The target is the minor capsid protein: MDLEQRLFDAIKANTGVAIKMGYLIPNEGIGLVPAPGSAVIDEDYAGNQDWRYNYSITIRTNDQESAGESLFAIQKYLDGLTELNSNDNSFVFQSLTVSSAPALIMQDTEGNSTFALDMAVFIETNKYEKG

The starting minibinder is: MLDKIKEMVEKFKQGLREYDDFKELLFQYKRVERRIRNLKEELKDEDLSEEDKKELREAIEELEELREKYEVRLKEAKARHEREMEERYN

In silico complex, binder last:
Amino acid sequence: MDLEQRLFDAIKANTGVAIKMGYLIPNEGIGLVPAPGSAVIDEDYAGNQDWRYNYSITIRTNDQESAGESLFAIQKYLDGLTELNSNDNSFVFQSLTVSSAPALIMQDTEGNSTFALDMAVFIETNKYEKG
Amino acid sequence: MLDKIKEMVEKFKQGLREYDDFKELLFQYKRVERRIRNLKEELKDEDLSEEDKKELREAIEELEELREKYEVRLKEAKARHEREMEERYN
Repeated sequence: MDLEQRLFDAIKANTGVAIKMGYLIPNEGIGLVPAPGSAVIDEDYAGNQDWRYNYSITIRTNDQESAGESLFAIQKYLDGLTELNSNDNSFVFQSLTVSSAPALIMQDTEGNSTFALDMAVFIETNKYEKG
Repeated sequence: MLDKIKEMVEKFKQGLREYDDFKELLFQYKRVERRIRNLKEELKDEDLSEEDKKELREAIEELEELREKYEVRLKEAKARHEREMEERYN
């Protein structure tokens, strides 16, 4: 399933923000990461599933103004997003909601701050067609 | 199987009364379209009784009526959302 890659490519292409895939440890940068709470939220008798996939955009930096600008641009793009097509038909996009606006989530003992923007992505899959 | 389909139709009817937000209505609209498509595929099952086929056709008709109502609500909510984005980001 290519959801994460399609989301990554769309954000990068439409905001120009230099995001990376995965967690940022201990480097300065912006990453798209899976978040807790992803689950099947409904299923029919034919194995068609509604999924909520949770993702975060995280940035670790000592430059809070630049972090705010990047996350604001991403939030603006995501709020307007109504379509996201799979390249291999592994999912059908339904909706994307920014579930938590950009916020400071952590400061380390070295003065770096971590900011995050959270989203919930709703898609359809079929569990029998994955296997 | 048919009990679950009737529960699904009632959930979508409740959704028309409960949801006003663009992203929530978009989610529900896409689900209604998906459910219609999936039930139409199910009608192709040669093992279905004529009674089951009739009930599936009736459910599809109800969902198509709901889809039209969701589409109207979605267009209205989209216009509000775009105005809110203009205020928020400009």

All structures and binding effects described here come from computation, not measurement.

The first candidate is K30R+R35E+R73K. The binder's Lys30 pairs with target Glu83 and leans on Gln94, its Arg35 pairs with target Asp42 and Asp50, and its Arg73 has no lasting contact. Once these swaps are in, predicted affinity is much higher, and this becomes the parent sequence. Arg30 keeps the lysine's contacts and adds hydrogen bonds to the target backbone at Thr82 and Gln94. Glu35 gives up the salt bridges and sits against the like-charged target Asp44, which binder Arg34 now engages. Arginine's extra hydrogen-bond donors at position 30 plausibly help, though no swap is tested alone.

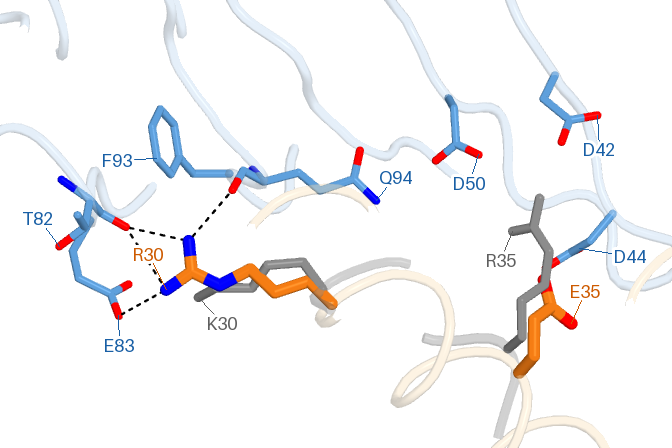
K30R+R35E near target Asp42, Asp44, Asp50, Thr82, Glu83 and Gln94, with old side chains gray, new ones orange and target residues blue. Only one of the repeated predictions is pictured each time, with dashes for its possible hydrogen bonds; some don't hold up in repeat predictions, and the text doesn't count them.

E7K+R30K changes the binder's Glu7, which is off the interface, and Arg30, which grips target Thr82, Glu83 and Gln94. Predicted affinity goes down sharply. Lys30 merely rests against Gln94, and binder Phe27 loses target Ile41. This supports the importance of Arg30, although the charge reversal at position 7 could contribute.

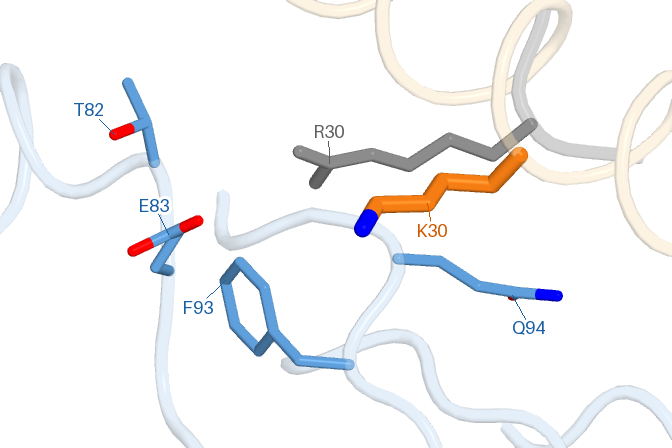
R30K beside target Thr82, Glu83 and Gln94.

K11H+L26Q replaces binder Lys11, paired with target Asp42, and binder Leu26, resting on target Thr82. The variant's affinity is predicted to sink below the parent's. His11 loses the salt bridge, while Gln26 still touches Thr82. Either the missing charge or the more polar contact could be responsible.

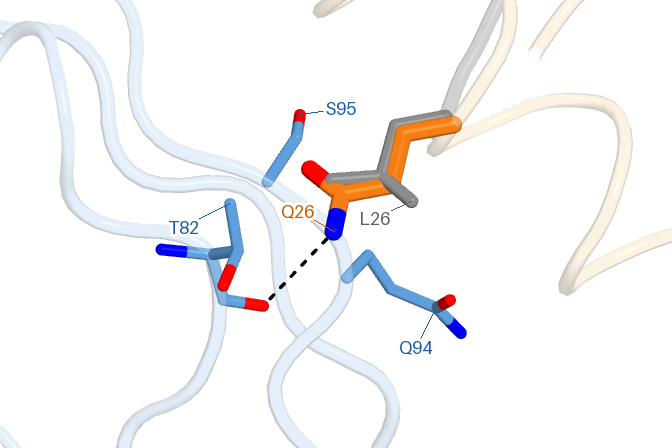
L26Q beside target Thr82, Gln94 and Ser95.

R34E+M85F+R88Q alters binder Arg34, which bridges target Asp44, Asp50 and Glu124, and binder Met85 and Arg88, both on target Asp79. These swaps yield a much looser binder in the model, with no reliable placement on the target. A glutamate facing that acidic cluster would likely be repelled, and glutamine cannot replace the salt bridge to Asp79.

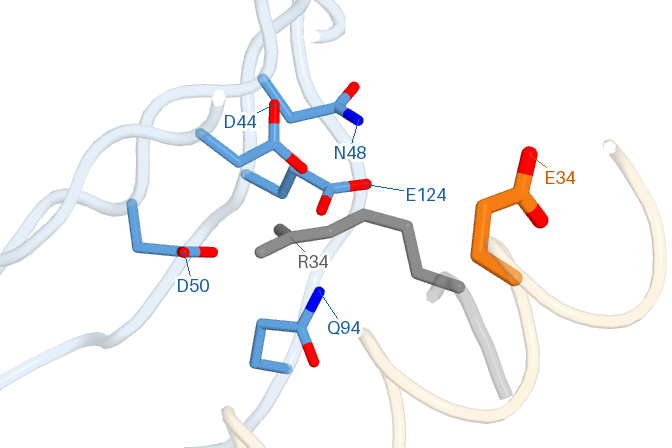
R34E with target Asp44, Asn48, Asp50 and Glu124.

In L26Y+E35K+R88N, the outgoing residues touch target Thr82, Asp44 and Asp79, respectively. The candidate is expected to fall far short of the parent sequence. No dependable complex emerges, so contacts cannot explain why. Lysine ought to suit Asp44, but tyrosine's bulk or the loss of binder Arg88 may outweigh that.

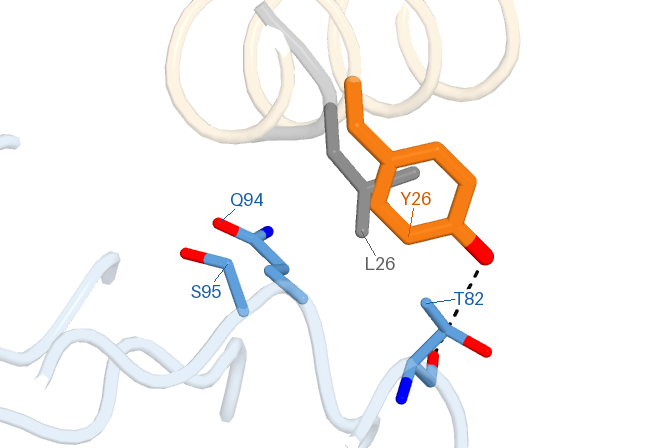
L26Y with target Thr82, Gln94 and Ser95.

N38V+E42L replaces binder Asn38, hydrogen-bonded to target Asp44 and Tyr45, and binder Glu42, which grazes that tyrosine. Predicted recognition of the target improves, and both swaps join the parent sequence. Val38 settles against target Ala46, while Leu42 finds no stable partner. A small hydrophobic contact may suit this loop, and shedding a negative charge near an acidic surface may also help.

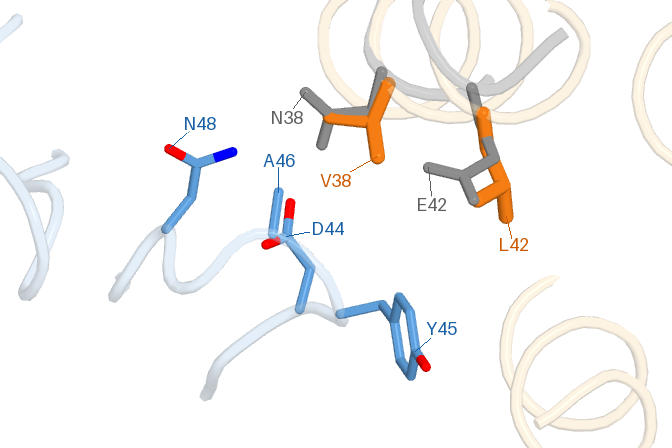
N38V+E42L near target Asp44, Tyr45, Ala46 and Asn48.

M1F+L26S changes the binder's contacts with target Tyr45 and Thr82, respectively. With these swaps in place, computed affinity is lower. Phe1 still lies on Tyr45, but Ser26 leaves Thr82 and only brushes target Gln94. Serine is probably too small to fill the leucine's space.

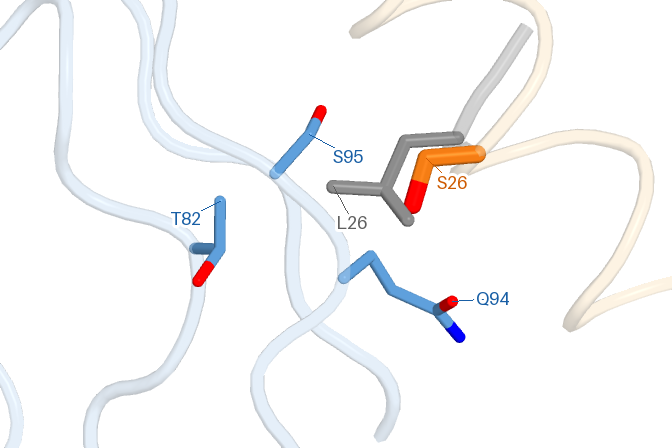
L26S beside target Thr82, Gln94 and Ser95.

F27H+Y89S replaces two binder aromatics. Phe27 lies against target Ile41, Asp50, Gln94 and Phe122, while Tyr89 covers target Phe72, Gln75, Lys76 and Asp79, hydrogen-bonding to Gln75 and Asp79. Predicted affinity drops. His27 gains a hydrogen bond to Gln94 but loses Ile41 and Asp50, and Ser89 makes only a hydrogen bond to Lys76. The new bonds apparently do not repay the lost packing.

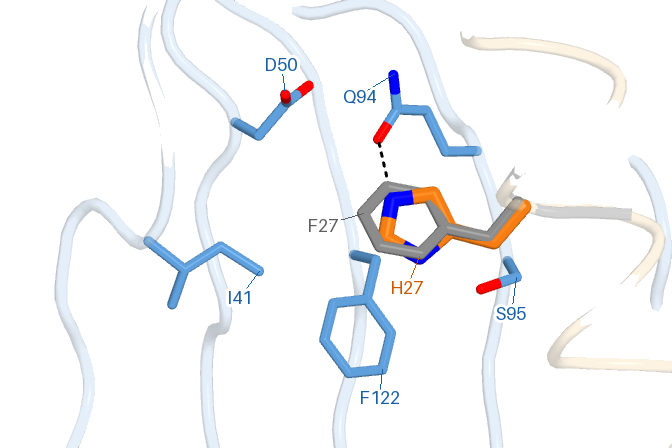
F27H among target Ile41, Asp50, Gln94 and Phe122.

F27H+R30Y+R34K changes that same phenylalanine and the binder arginines facing target Glu83 and the Asp44, Asp50 and Glu124 cluster. Modelled affinity sinks far below the parent's. His27 again loses target Ile41, Tyr30 only leans on target Gln94, and Lys34 keeps a salt bridge to Asp50 alone. Neither tyrosine nor lysine seems able to reproduce arginine's spread of polar contacts.

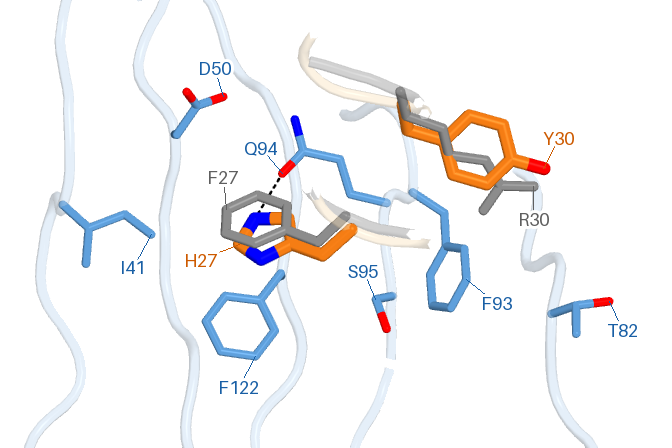
F27H+R30Y near target Ile41, Thr82, Gln94 and Phe122.

K11Y+L26N swaps binder Lys11, which has no persistent contact in the current parent, and binder Leu26, on target Thr82. The pair yields a much weaker predicted binder. Tyr11 stays off the target, Asn26 bonds to the backbone of target Gln94, and binder Lys23 loses its bonds to target Leu78 and Asp79. The leucine may therefore help keep that lysine seated.

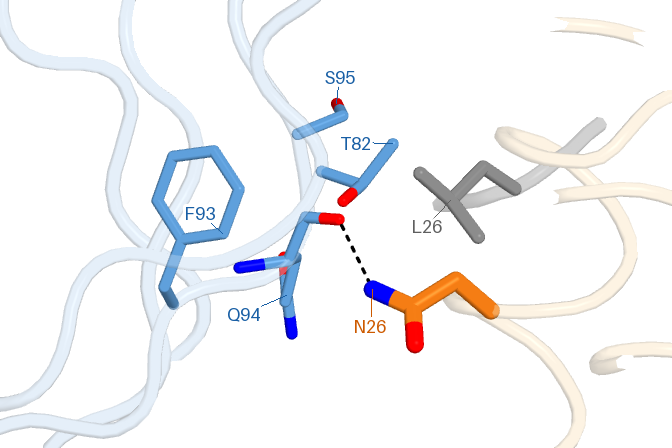
L26N beside target Thr82, Phe93, Gln94 and Ser95.

F22N+R34Y+R88Y replaces binder Phe22, on target Thr82, and the arginines paired with the target's acidic cluster and Asp79. Given these swaps, binding is expected to fall well short of the parent's. The binder cannot be placed with confidence, plausibly because it loses positive charge at both acidic sites along with a hydrophobic contact.

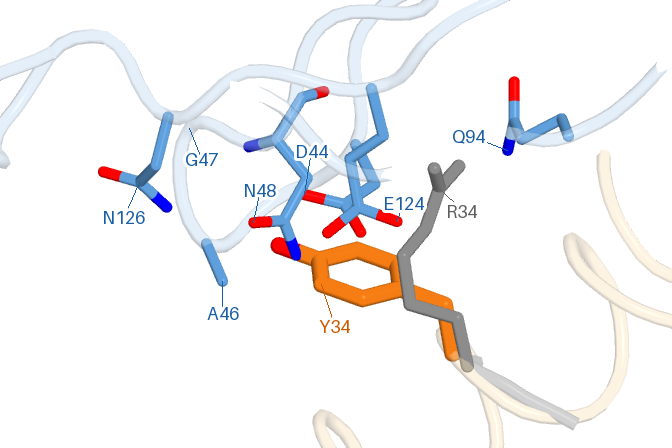
R34Y, laid onto the parent's pose, near target Asp44, Asn48 and Glu124.

R34F+Y89Q changes the binder's arginine at the acidic cluster and its tyrosine on the target helix around Gln75. Predicted recognition is far poorer, and the binding geometry is uncertain. Phenylalanine cannot pair with carboxylates, and glutamine lacks a broad ring face, so both swaps may cost something.

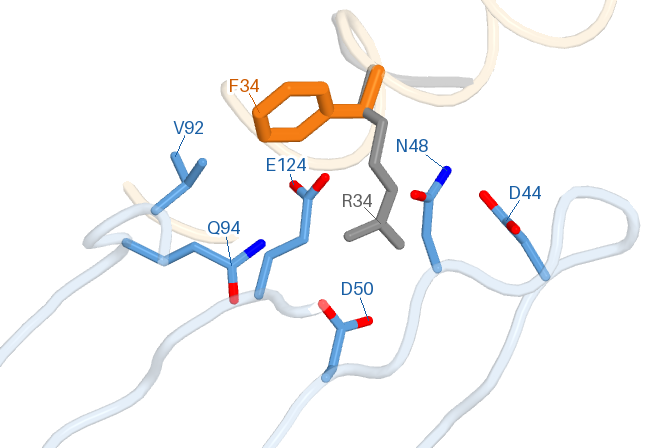
R34F, laid onto the parent's pose, near target Asp44, Asp50 and Glu124.

R31A+N90P replaces binder Arg31, salt-bridged to target Asp42 and Asp50, and binder Asn90, which skims target Lys76. Once both swaps are in, expected affinity is lower. Ala31 scarcely reaches target Gln94, and Pro90 holds no contact. The lost salt bridges are the likelier cause.

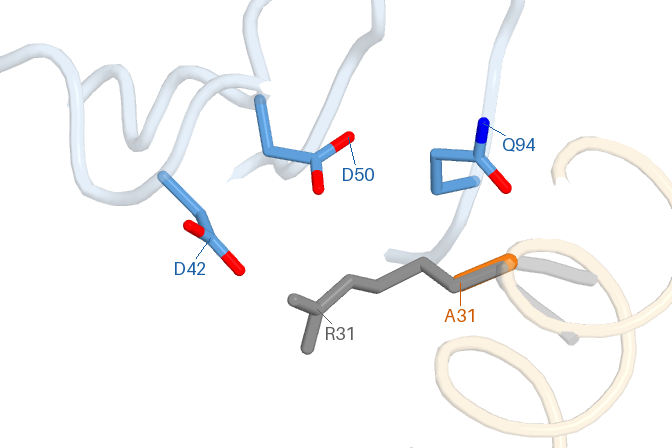
R31A with target Asp42, Asp50 and Gln94.

R31H+R34S+Y89E swaps both binder arginines that share target Asp50, plus the tyrosine bonded to target Gln75 and Asp79. Predicted affinity falls steeply, and no trustworthy arrangement is found. Presumably the target's acids are left without partners, while binder Glu89 would bring a like charge toward Asp79.

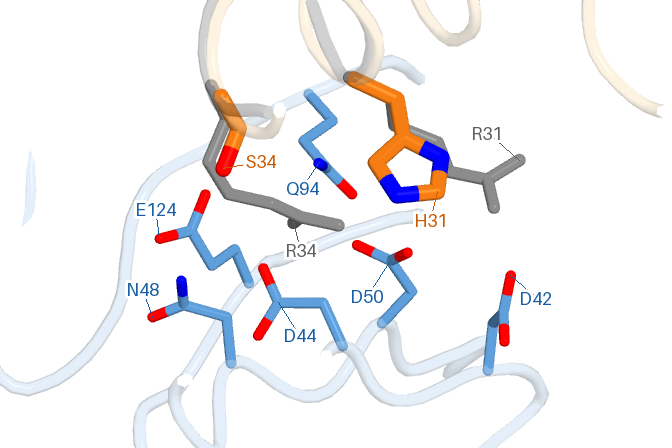
R31H+R34S, laid onto the parent's pose, near target Asp42, Asp44, Asp50 and Glu124.

K23R+R30M+Y89L changes binder Lys23, which hydrogen-bonds to the target backbone at Leu78, Asp79, Leu81 and Leu96, along with the partners of target Glu83 and Gln75. Affinity is predicted to sink far below the parent's, with no well-defined complex. Arginine may fit poorly where lysine's compact ammonium group sits, but the other swaps also remove hydrogen-bonding groups.

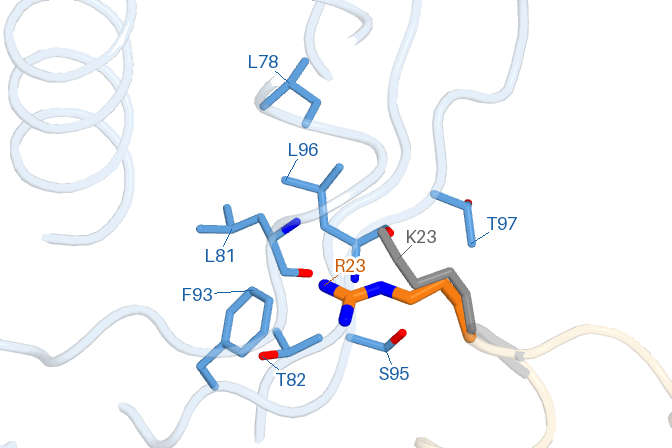
K23R, laid onto the parent's pose, near target Leu78, Leu81, Leu96 and Thr97.

F27Q+V38H+Y89H replaces binder side chains lying on target Ile41, Ala46 and Phe72, respectively. Together the swaps yield a far looser modelled binder. Gln27 bonds to target Gln94 but loses Ile41, His38 trades Ala46 for a bond to target Asn48, and His89 keeps much of the tyrosine's packing without its bond to target Gln75. Polar contacts again seem a poor exchange for hydrophobic ones.

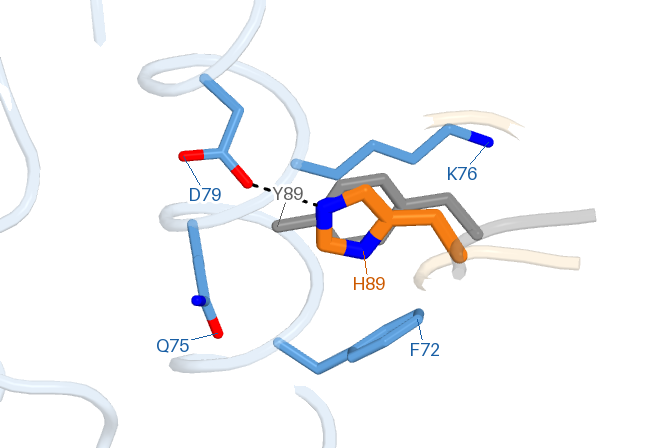
Y89H against target Phe72, Gln75, Lys76 and Asp79.

K23S+Y89L swaps the binder's backbone-binding lysine and its tyrosine on the target helix. The candidate is expected to bind far less well than the parent sequence. Ser23 bonds to target Ser95 and Thr97 but loses the rest of the backbone network, and Leu89 touches only target Lys76. Both probably lack the necessary reach.

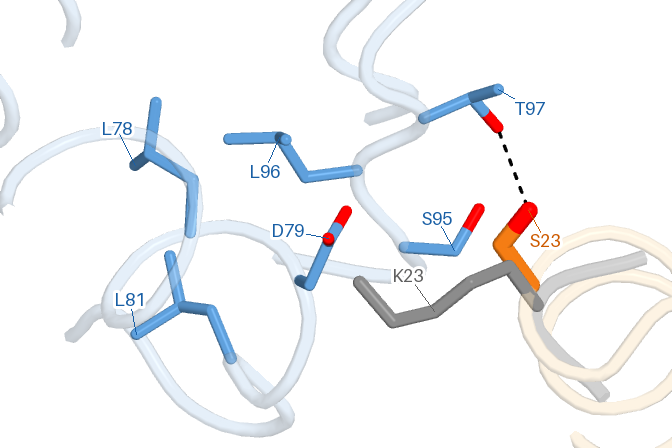
K23S among target Leu78, Asp79, Leu81, Ser95, Leu96 and Thr97.

R34Y+M85H changes binder Arg34, at the acidic cluster, and binder Met85, which lies over target Asp79 and Gly80. Computed recognition is much poorer, and the binder has no convincing position. Every candidate without a positive charge at position 34 behaves this way, which implicates that charge, although each carries other swaps.

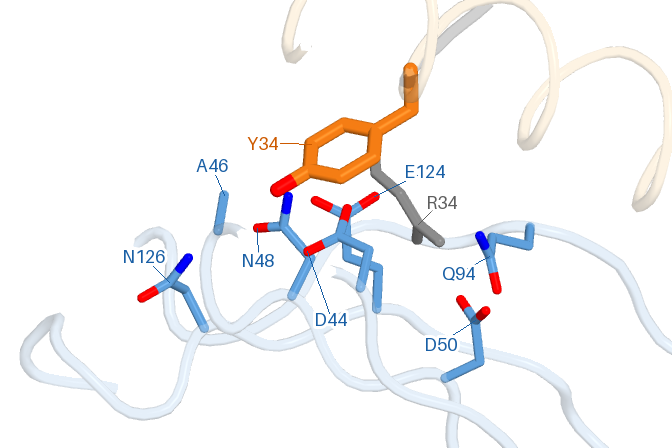
R34Y, laid onto the parent's pose, near target Asp44, Asn48, Asp50 and Glu124.

L26Q+F27W+R30F alters the binder residues gathered around target Thr82 and Gln94. With these in the sequence, predicted affinity is lower. Phe30 keeps only the packing on Gln94, but Gln26 takes over backbone bonds to Thr82 and Gln94, and Trp27 bonds to Gln94 while still covering target Ile41 and Phe122. That compensation may explain why the loss is milder than in other candidates that replace Arg30.

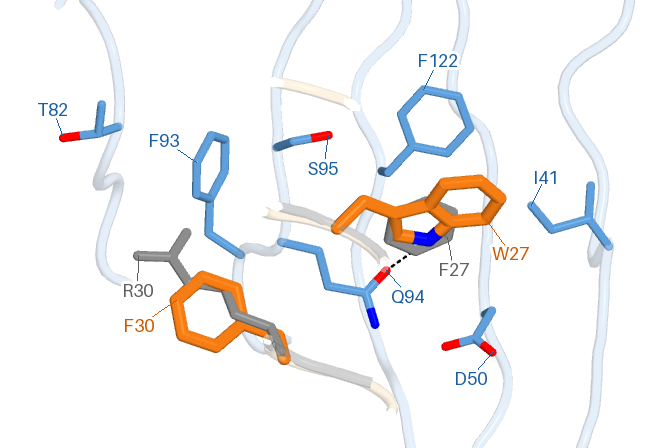
F27W+R30F near target Ile41, Thr82, Gln94 and Phe122.

The best design overall carries K30R+R35E+N38V+E42L+R73K and is predicted to bind far better than the start: MLDKIKEMVEKFKQGLREYDDFKELLFQYRRVEREIRVLKELLKDEDLSEEDKKELREAIEELEELREKYEVKLKEAKARHEREMEERYN

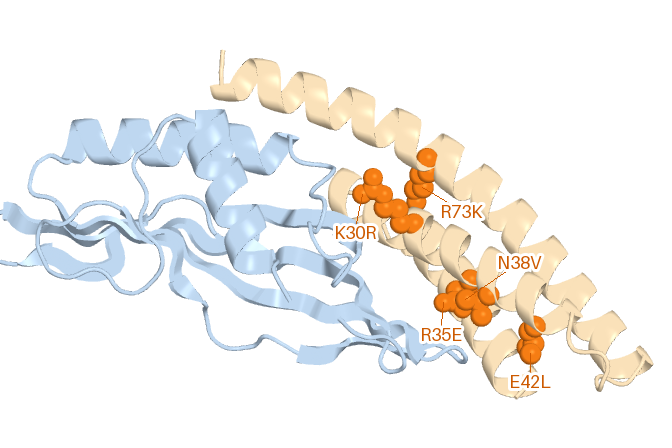
The whole final complex, with the target pale blue, the binder pale orange and side chains that differ from the start as orange spheres.

The predictions favor a binder that meets this acidic target with long, positive side chains, though the roles are inferred from combined swaps. On the binder's second helix, Arg34 spans target Asp44, Asp50 and Glu124, and Arg31 pairs with target Asp42 and Asp50. Binder Arg30 holds target Glu83 and nearby backbone, while binder Lys23 reaches the backbone where the target helix ends. On the binder's third helix, His81, Met85 and Arg88 surround target Asp79.

Around those charges, the predictions favor nonpolar packing: a large aromatic at binder position 27 against target Ile41 and Phe122, tyrosine at 89 along the target helix, phenylalanine at 22 and leucine at 26 on target Thr82, and probably valine at 38 on target Ala46. They disfavor neutralizing or reversing the positive charges, treating lysine and arginine as interchangeable, and trading well-packed leucine or aromatic side chains for small or polar ones, even when a new hydrogen bond appears.